User: The target is a pre-mRNA-splicing factor SPF27 family protein from Alkalimarinus.

Target sequence: MTTLHDELKSVSDAIKQQRDEINLQLHLAKGEVKDDLEDLEEKWRQLMDKMSEISQEAESAGRDILESAKELGTQIKEGYERIKAKI

Starting nanobody, numbered sequentially along the chain: QVQLQESGGGLVQPGGSLRLSCAASGFAFSDYLMRWYRQAPGEEREFVAFISSGGGTTNYADSVKGRFTISRDNGKNTLYLQMNSLKPEDTAVYFCVAFRYLGPYSWGQGTQVTVSS

Predicted structure:
């Protein structure tokens, strides 16, 4: 349980740094980039929900949540990388 | 300043429908992504639905998928939540929430939905 939460926290911390960097430049965002950022913000919300959920679950259910969260984290990370390439 | 006012809540029987509205003013509504949240007594606020600023992308909590539909009319500065097939567990105060950039979440005051015989 603690180990699963720690793994997810590590994933979310790396993404949070990317998110914070991009948010400092939001005043430069334009139509297509804005749409992409809003999509990633919704995925970030989903990731935060999984962190809360994993803290409340038995280990077997927590493992499934962690796997889902890692996939989502990869999608978010790749999304921010694509946005950085556009700006 | 962001101003959000929800309406359309009320008492409804199980299986019934309600349509919530959220009137927005004081900001460029079409620039903001919007969400609905709900809070039952003694529980934490729970995500219900999301819609992008242009309306092209939506997402729902698993507990409401297939029953609730979020929509927006940027010409009328209004956010909607169509709630069908209501269940007692949908009983909560429903909040309209607006977000843009790193700004804070802006919350409405909420509207009560009660699903009961």
């Amino acid at each position: 349980m603690t180990t699963l939460h720690d793994e997810l926290k590590s994933v979310s911390d790396a993404i949070k740094q990317q998110r914070d960097e991009i948010n400092l430049q939001l005043h430069l965002a334009k139509g297509e980039v804005k749409d992409d950022l809003e999509d990633l913000e919704e995925k970030w919300r989903q990731l935060m929900d999984k962190m809360s959920e994993i803290s409340q679950e038995a280990e077997s259910a927590g493992r499934d949540i962690l796997e889902s969260a890692k996939e989502l984290g990869t999608q978010i990370k790749e999304g921010y990388e694509r946005i950085k390439a556009k700006i | 300043q962001v101003q959000l006012q929800e309406s359309g809540g009320g008492l409804v029987q199980p299986g019934g429908s309600l349509r919530l509205s959220c009137a927005a003013s004081g900001f460029a509504f079409s620039d903001y992504l919007m969400r609905w949240y709900r809070q039952a007594p003694g529980e934490e606020r729970e995500f219900v639905a999301f819609i992008s600023s242009g309306g092209g992308t939506t997402n729902y909590a698993d507990s409401v998928k297939g029953r609730f539909t979020i929509s927006r009319d940027n010409g009328k500065n209004t956010l909607y939540l169509q709630m069908n097939s209501l269940k007692p567990e949908d009983t909560a105060v429903y909040f309209c929430v607006a977000f843009r950039y790193l700004g804070p979440y802006s919350w409405g005051q909420g509207t009560q939905v009660t699903v009961s015989s």

Expert: Every structure and binding effect described here is predicted by computation rather than measured.

User: The first candidate carries D31S and N59S. The nanobody's Asp31 forms a salt bridge and a backbone hydrogen bond with the target's Lys34, and its Asn59 hydrogen-bonds to the target's Glu42. What happens?

Expert: The pair is expected to hurt, and no reliable binding pose emerges. Serine may be too short to replace these polar contacts, though either mutation could be responsible.

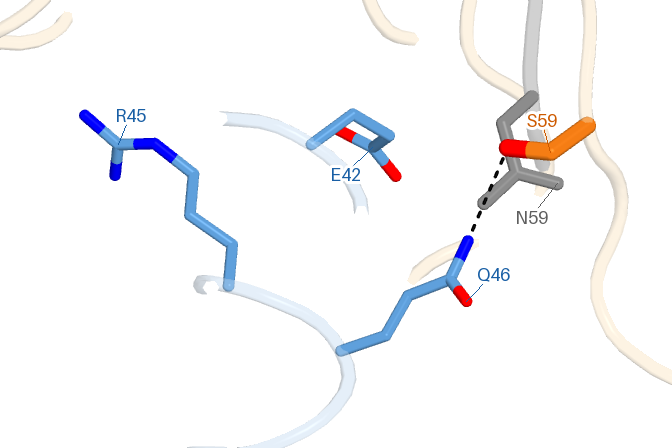
N59S near the target's Glu42, Arg45 and Gln46, with the old side chain gray, the new one orange and target residues blue. Only one of the repeated predictions is pictured each time, with dashes for its possible hydrogen bonds; only those that persist from model to model count as bonds in the text.

User: What about T57R? Thr57, in CDR2, only grazes the target's Asp39.

Expert: This is expected to help, and the candidate becomes the template for further mutations. Arg57 forms salt bridges with the target's Asp36 and Asp39, lies against Asp35 and hydrogen-bonds to its backbone. A long, positive side chain probably suits this acidic patch, outweighing the contact lost between the binder's Phe99 and the target's Glu41.

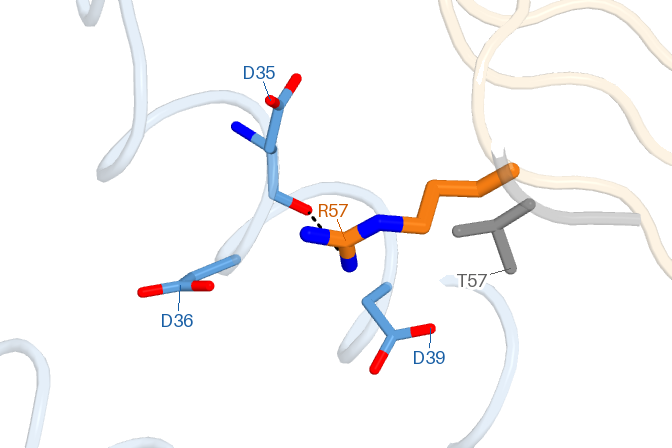
T57R beside the target's Asp35, Asp36 and Asp39.

User: Suppose D31E is combined with R57W. Asp31 pairs with the target's Lys34, and Arg57 with that aspartate patch.

Expert: Together they are expected to hurt badly, leaving no trustworthy pose. Tryptophan is bulky and cannot form arginine's salt bridges, a plausible cause, but the longer acid at 31 may also contribute.

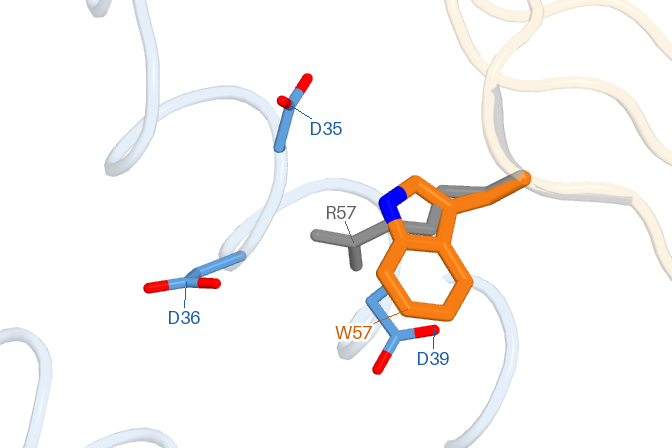
R57W laid onto the earlier design's pose, by the target's Asp35, Asp36 and Asp39.

User: How do R57T and Y101F fare? Arg57 holds the target's aspartates, while Tyr101 in CDR3 rests on the target's Asn23 and His27.

Expert: They are expected to hurt a great deal, and the model cannot place the nanobody with confidence. This candidate is simply the starting design plus Y101F. Since the start does have a pose, the tyrosine's hydroxyl seems to matter as well as the arginine.

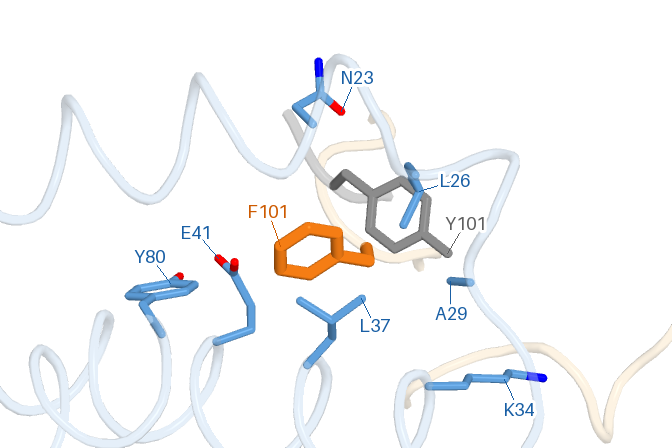
Y101F among the target's Asn23, Leu26, Leu37 and Glu41.

User: And F50S alone? Phe50 in CDR2 lies against the target's Glu42.

Expert: It is expected to hurt. Ser50 hydrogen-bonds to Glu42, but the binder's Asn59 loses its own bond to that residue, and Arg57 loses its salt bridge to the target's Asp36. Small packing gains elsewhere apparently cannot replace the ring's broad surface.

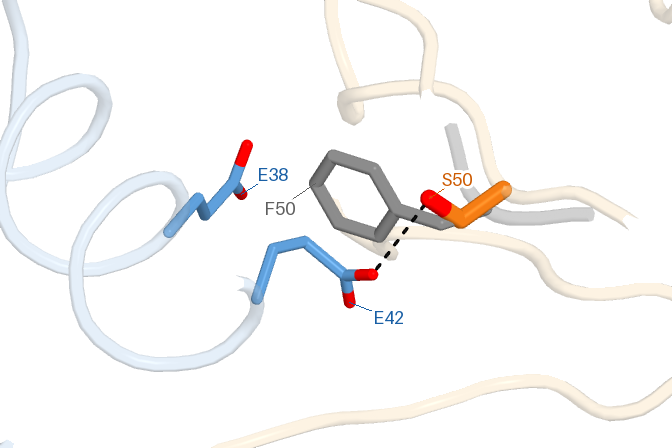
F50S with the target's Glu38 and Glu42.

User: Take S53N with Y101F. Ser53 hydrogen-bonds to the target's Glu38, both by side chain and through the backbone, and Tyr101 touches the target's Asn23 and His27.

Expert: This combination is expected to hurt severely, with no dependable pose. Y101F is already suspect, so the result says little about asparagine, although it may fit less neatly against Glu38.

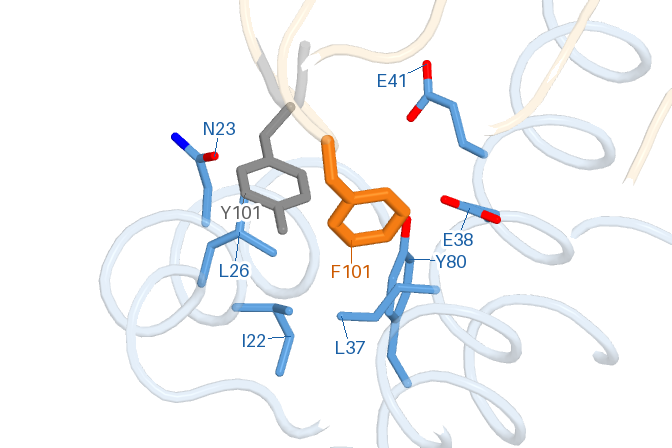
Y101F surrounded by the target's Asn23, Leu26, Leu37, Glu38 and Glu41.

User: What of S53G and N59D? Ser53 bonds to the target's Glu38, and Asn59 to its Glu42.

Expert: The pairing is expected to hurt greatly, and the pose becomes uncertain. Glycine removes a hydroxyl, while aspartate replaces a hydrogen-bond donor with a negative charge beside a glutamate. Either could explain it.

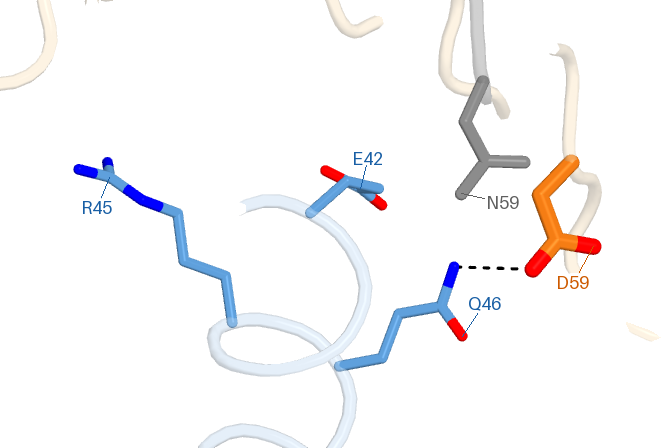
N59D facing the target's Glu42, Arg45 and Gln46.

User: Another candidate has D31N and R57S, changing the partners of the target's Lys34 and of its aspartate patch. What is predicted?

Expert: It is expected to hurt. Asn31 still hydrogen-bonds to Lys34, and Ser57 to the target's Asp39, but the salt bridges at both positions disappear. Neutral hydrogen bonds seem a poor substitute for charge pairing, though the shares of the loss cannot be separated.

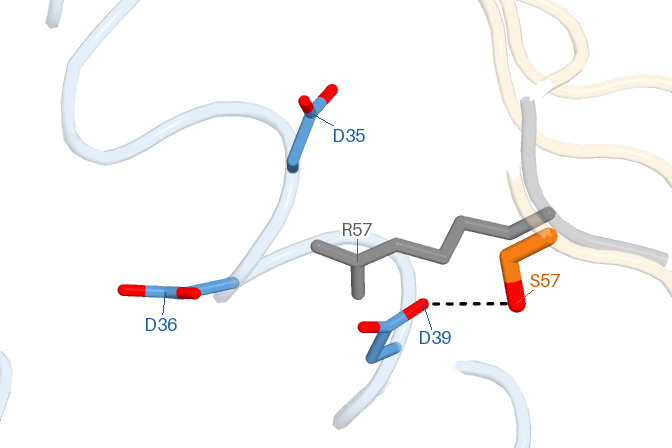
R57S near the target's Asp35, Asp36 and Asp39.

User: How about S52D with N59P? Ser52 just brushes the target's Glu38, and Asn59 bonds to the target's Glu42.

Expert: These are expected to hurt heavily, and no convincing pose is found. Asp52 brings negative charge toward an acidic surface, while proline cannot donate a hydrogen bond and may distort the strand. The template remains the T57R design.

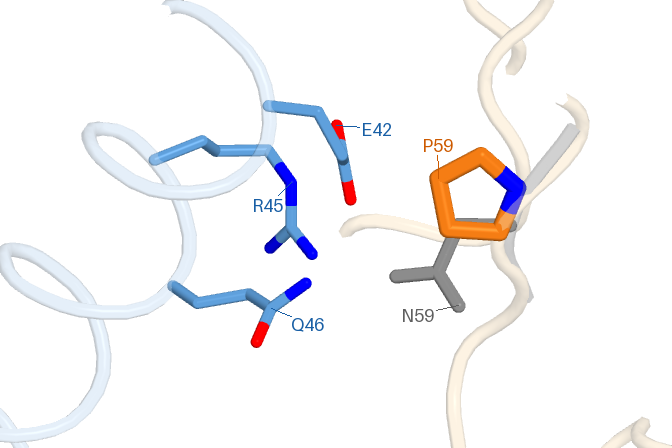
N59P laid onto the earlier design's pose, near the target's Glu42, Arg45 and Gln46.

User: Consider G56R and L102H. In the template, neither Gly56 in CDR2 nor Leu102 in CDR3 has a steady target contact.

Expert: The pair is expected to help, and both mutations enter the template. Arg56 forms a salt bridge with the target's Asp35. His102 hydrogen-bonds to the target's Arg19 and Asp20, packs against them and Asn23, and makes a backbone hydrogen bond with Glu41. The binder's Arg35 also gains a salt bridge to the target's Asp49, while Asp31 loses its backbone bond to Lys34. Two idle positions now meet complementary partners, which probably explains the gain, but neither can be credited alone.

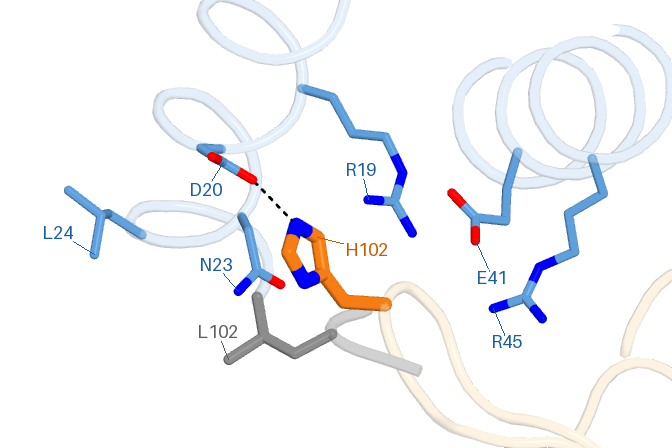
L102H with the target's Arg19, Asp20, Asn23 and Glu41.

User: What do R35E and F50V do? The binder's Arg35 forms salt bridges with the target's Glu42 and Asp49, and Phe50 also sits against Glu42.

Expert: They are expected to hurt sharply, with no credible pose remaining. Reversing the charge likely turns attraction into repulsion, and valine covers less surface than the ring.

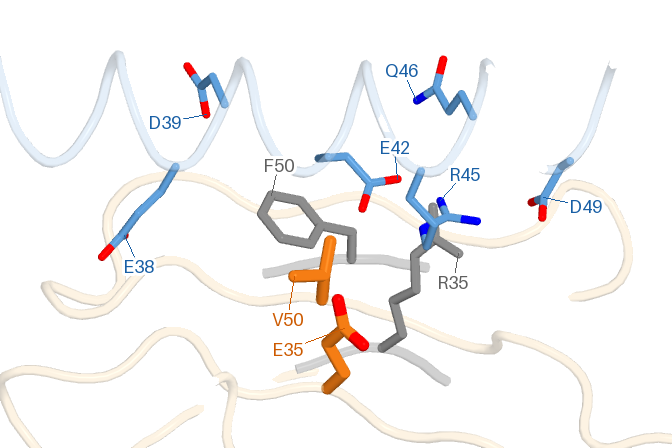
R35E and F50V opposite the target's Glu38, Asp39, Glu42 and Asp49.

User: Now L33F with R100Y. Leu33 in CDR1 contacts the target's Glu38 and Glu41, and Arg100 in CDR3 has a backbone hydrogen bond with the target's Arg45.

Expert: This is expected to help, so the template takes both. Phe33 rests on Glu38, and Tyr100 has no consistent contact. The binder's Asp31 regains its backbone bond to the target's Lys34 and framework Phe47 meets Arg45, but the binder's Arg35 loses its bridge to Asp49. These contacts do not clearly explain the gain. A broader side chain at 33, or less positive charge near Arg45, might contribute.

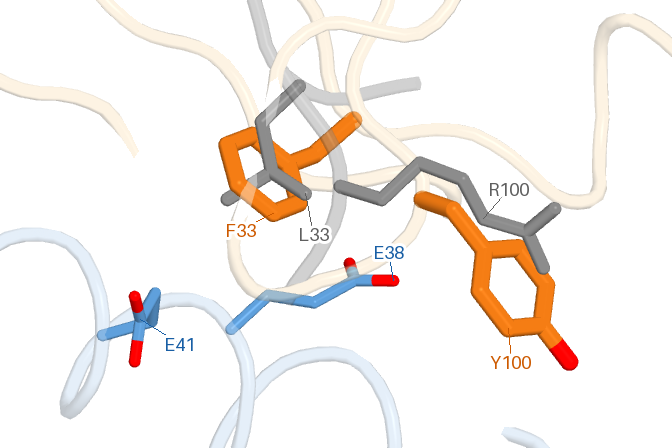
L33F and R100Y, shown with the target's Glu38 and Glu41.

User: What about F50M alone? Phe50 now spans the target's Glu38, Asp39 and Glu42.

Expert: The swap is expected to hurt substantially. Met50 still touches Glu38 and Glu42 but not Asp39, and the binder's Arg56 loses a salt bridge to the target's Asp36. Hydrophobicity alone seems insufficient: the flat, rigid ring may also position the surrounding loop.

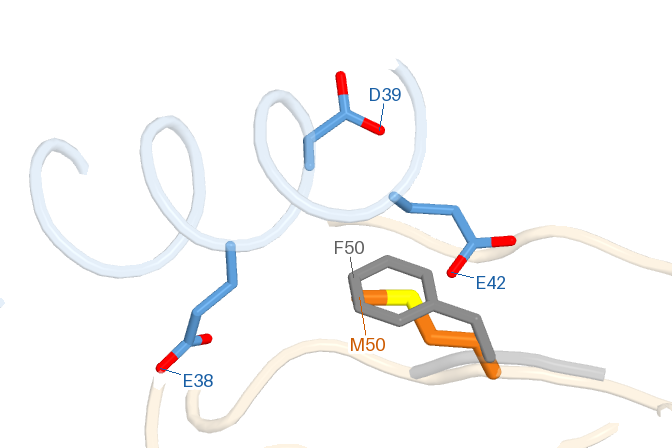
F50M against the target's Glu38, Asp39 and Glu42.

User: And F50W with S52L? Phe50 covers that same stretch, and Ser52 now sits against the target's Asp35 and hydrogen-bonds to it.

Expert: Both together are expected to hurt considerably, and the nanobody has no well-defined pose. The larger side chains may crowd the target's helix, and leucine cannot keep serine's hydrogen bond.

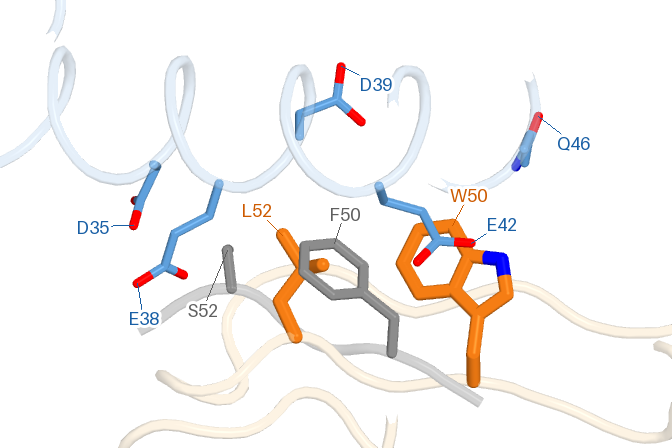
F50W and S52L by the target's Asp35, Glu38, Asp39 and Glu42.

User: Suppose those positions, with the same contacts, take F50R and S52Y instead.

Expert: That is also expected to hurt badly, again without a reliable pose. Arginine's charge matches the acidic surface, but it replaces the ring, and tyrosine may be too large for the space at 52.

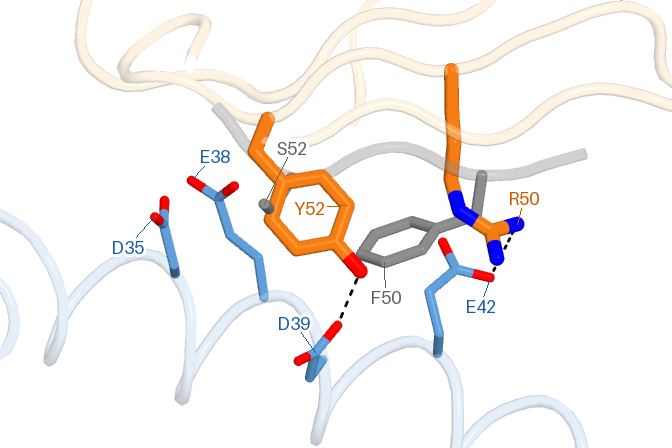
S52Y and F50R near the target's Asp35, Glu38, Asp39 and Glu42.

User: What does G54V do? Gly54 in CDR2 makes a backbone hydrogen bond with the target's Asp35.

Expert: It is expected to hurt. Val54 only skims Asp35, and the hydrogen bond is gone. The binder's Arg57 gains a salt bridge to that aspartate, but Phe50, Ser52 and Arg56 each lose some packing. Glycine probably permits a close approach or backbone shape that branched valine does not.

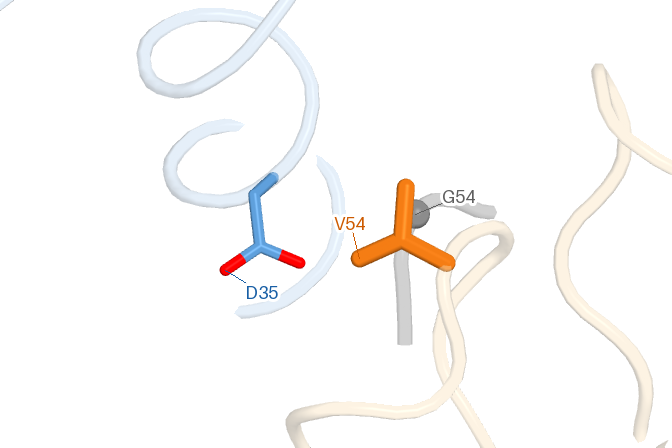
G54V next to the target's Asp35.

User: How does F33Y fare with F50R? Phe33 lies on the target's Glu38, and Phe50 on its Glu38, Asp39 and Glu42.

Expert: The candidate is expected to hurt. Tyr33 reaches Glu38 and Glu41, while Arg50 forms a salt bridge with Asp39 and touches Glu42. However, the binder's Arg35 loses its bridge to Glu42, Phe47 loses contact with it, and Ser52 stops hydrogen-bonding to the target's Asp35. The new charge pair seems not to repay that disruption, though neither mutation is isolated.

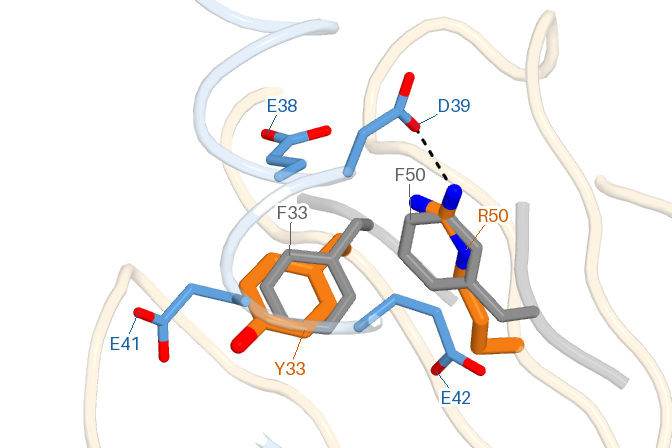
F50R and F33Y with the target's Glu38, Asp39, Glu41 and Glu42.

User: Which design is best overall?

Expert: The template carrying L33F, G56R, T57R, R100Y and L102H. It is predicted to bind far better than the start, with a confidently modelled interface.

Final sequence: QVQLQESGGGLVQPGGSLRLSCAASGFAFSDYFMRWYRQAPGEEREFVAFISSGGRRTNYADSVKGRFTISRDNGKNTLYLQMNSLKPEDTAVYFCVAFYYHGPYSWGQGTQVTVSS

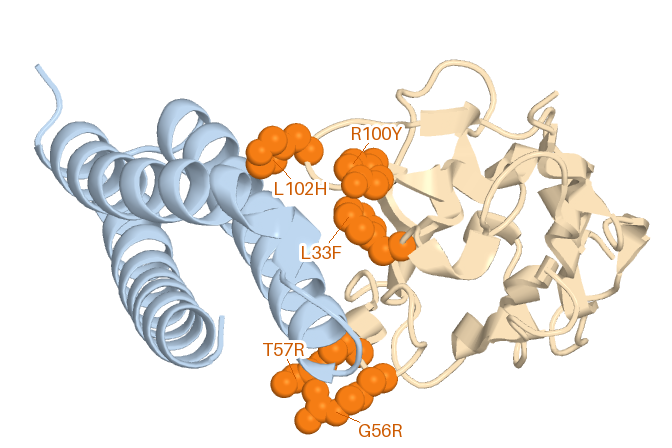
The final complex, with the target pale blue, the binder pale orange and side chains that differ from the start as orange spheres.

User: What does this target want from a binder?

Expert: The predictions favor a CDR2 that matches a strongly acidic helical surface in both charge and shape. Arginines at 56 and 57 meet the target's Asp35, Asp36 and Asp39, with Arg57 supported by a single mutation. Phe50 lies across the target's Glu38, Asp39 and Glu42, and every candidate replacing it fares worse. Small residues fit between them: the binder's Ser52 and Gly54 bond to the target's Asp35, and Ser53 to Glu38.

Around that core, the favored design has Arg35 and Asn59 as partners for the target's Glu42, Asp31 by its Lys34, and the rings of Phe33 and Phe47 on its Glu38 and Arg45, respectively. In CDR3, Tyr101 lies against the target's Asn23, Leu26, Leu37 and Glu41, and polar His102 bonds to its Arg19 and Asn23.

The predictions argue against replacing Phe50, adding bulk at 52 or 54, removing the charge at 57, dropping Tyr101's hydroxyl, or putting acids at binder positions 35, 52 or 59. Several of these warnings come only from paired mutations, so they are less certain than those for Phe50, Gly54 and Arg57.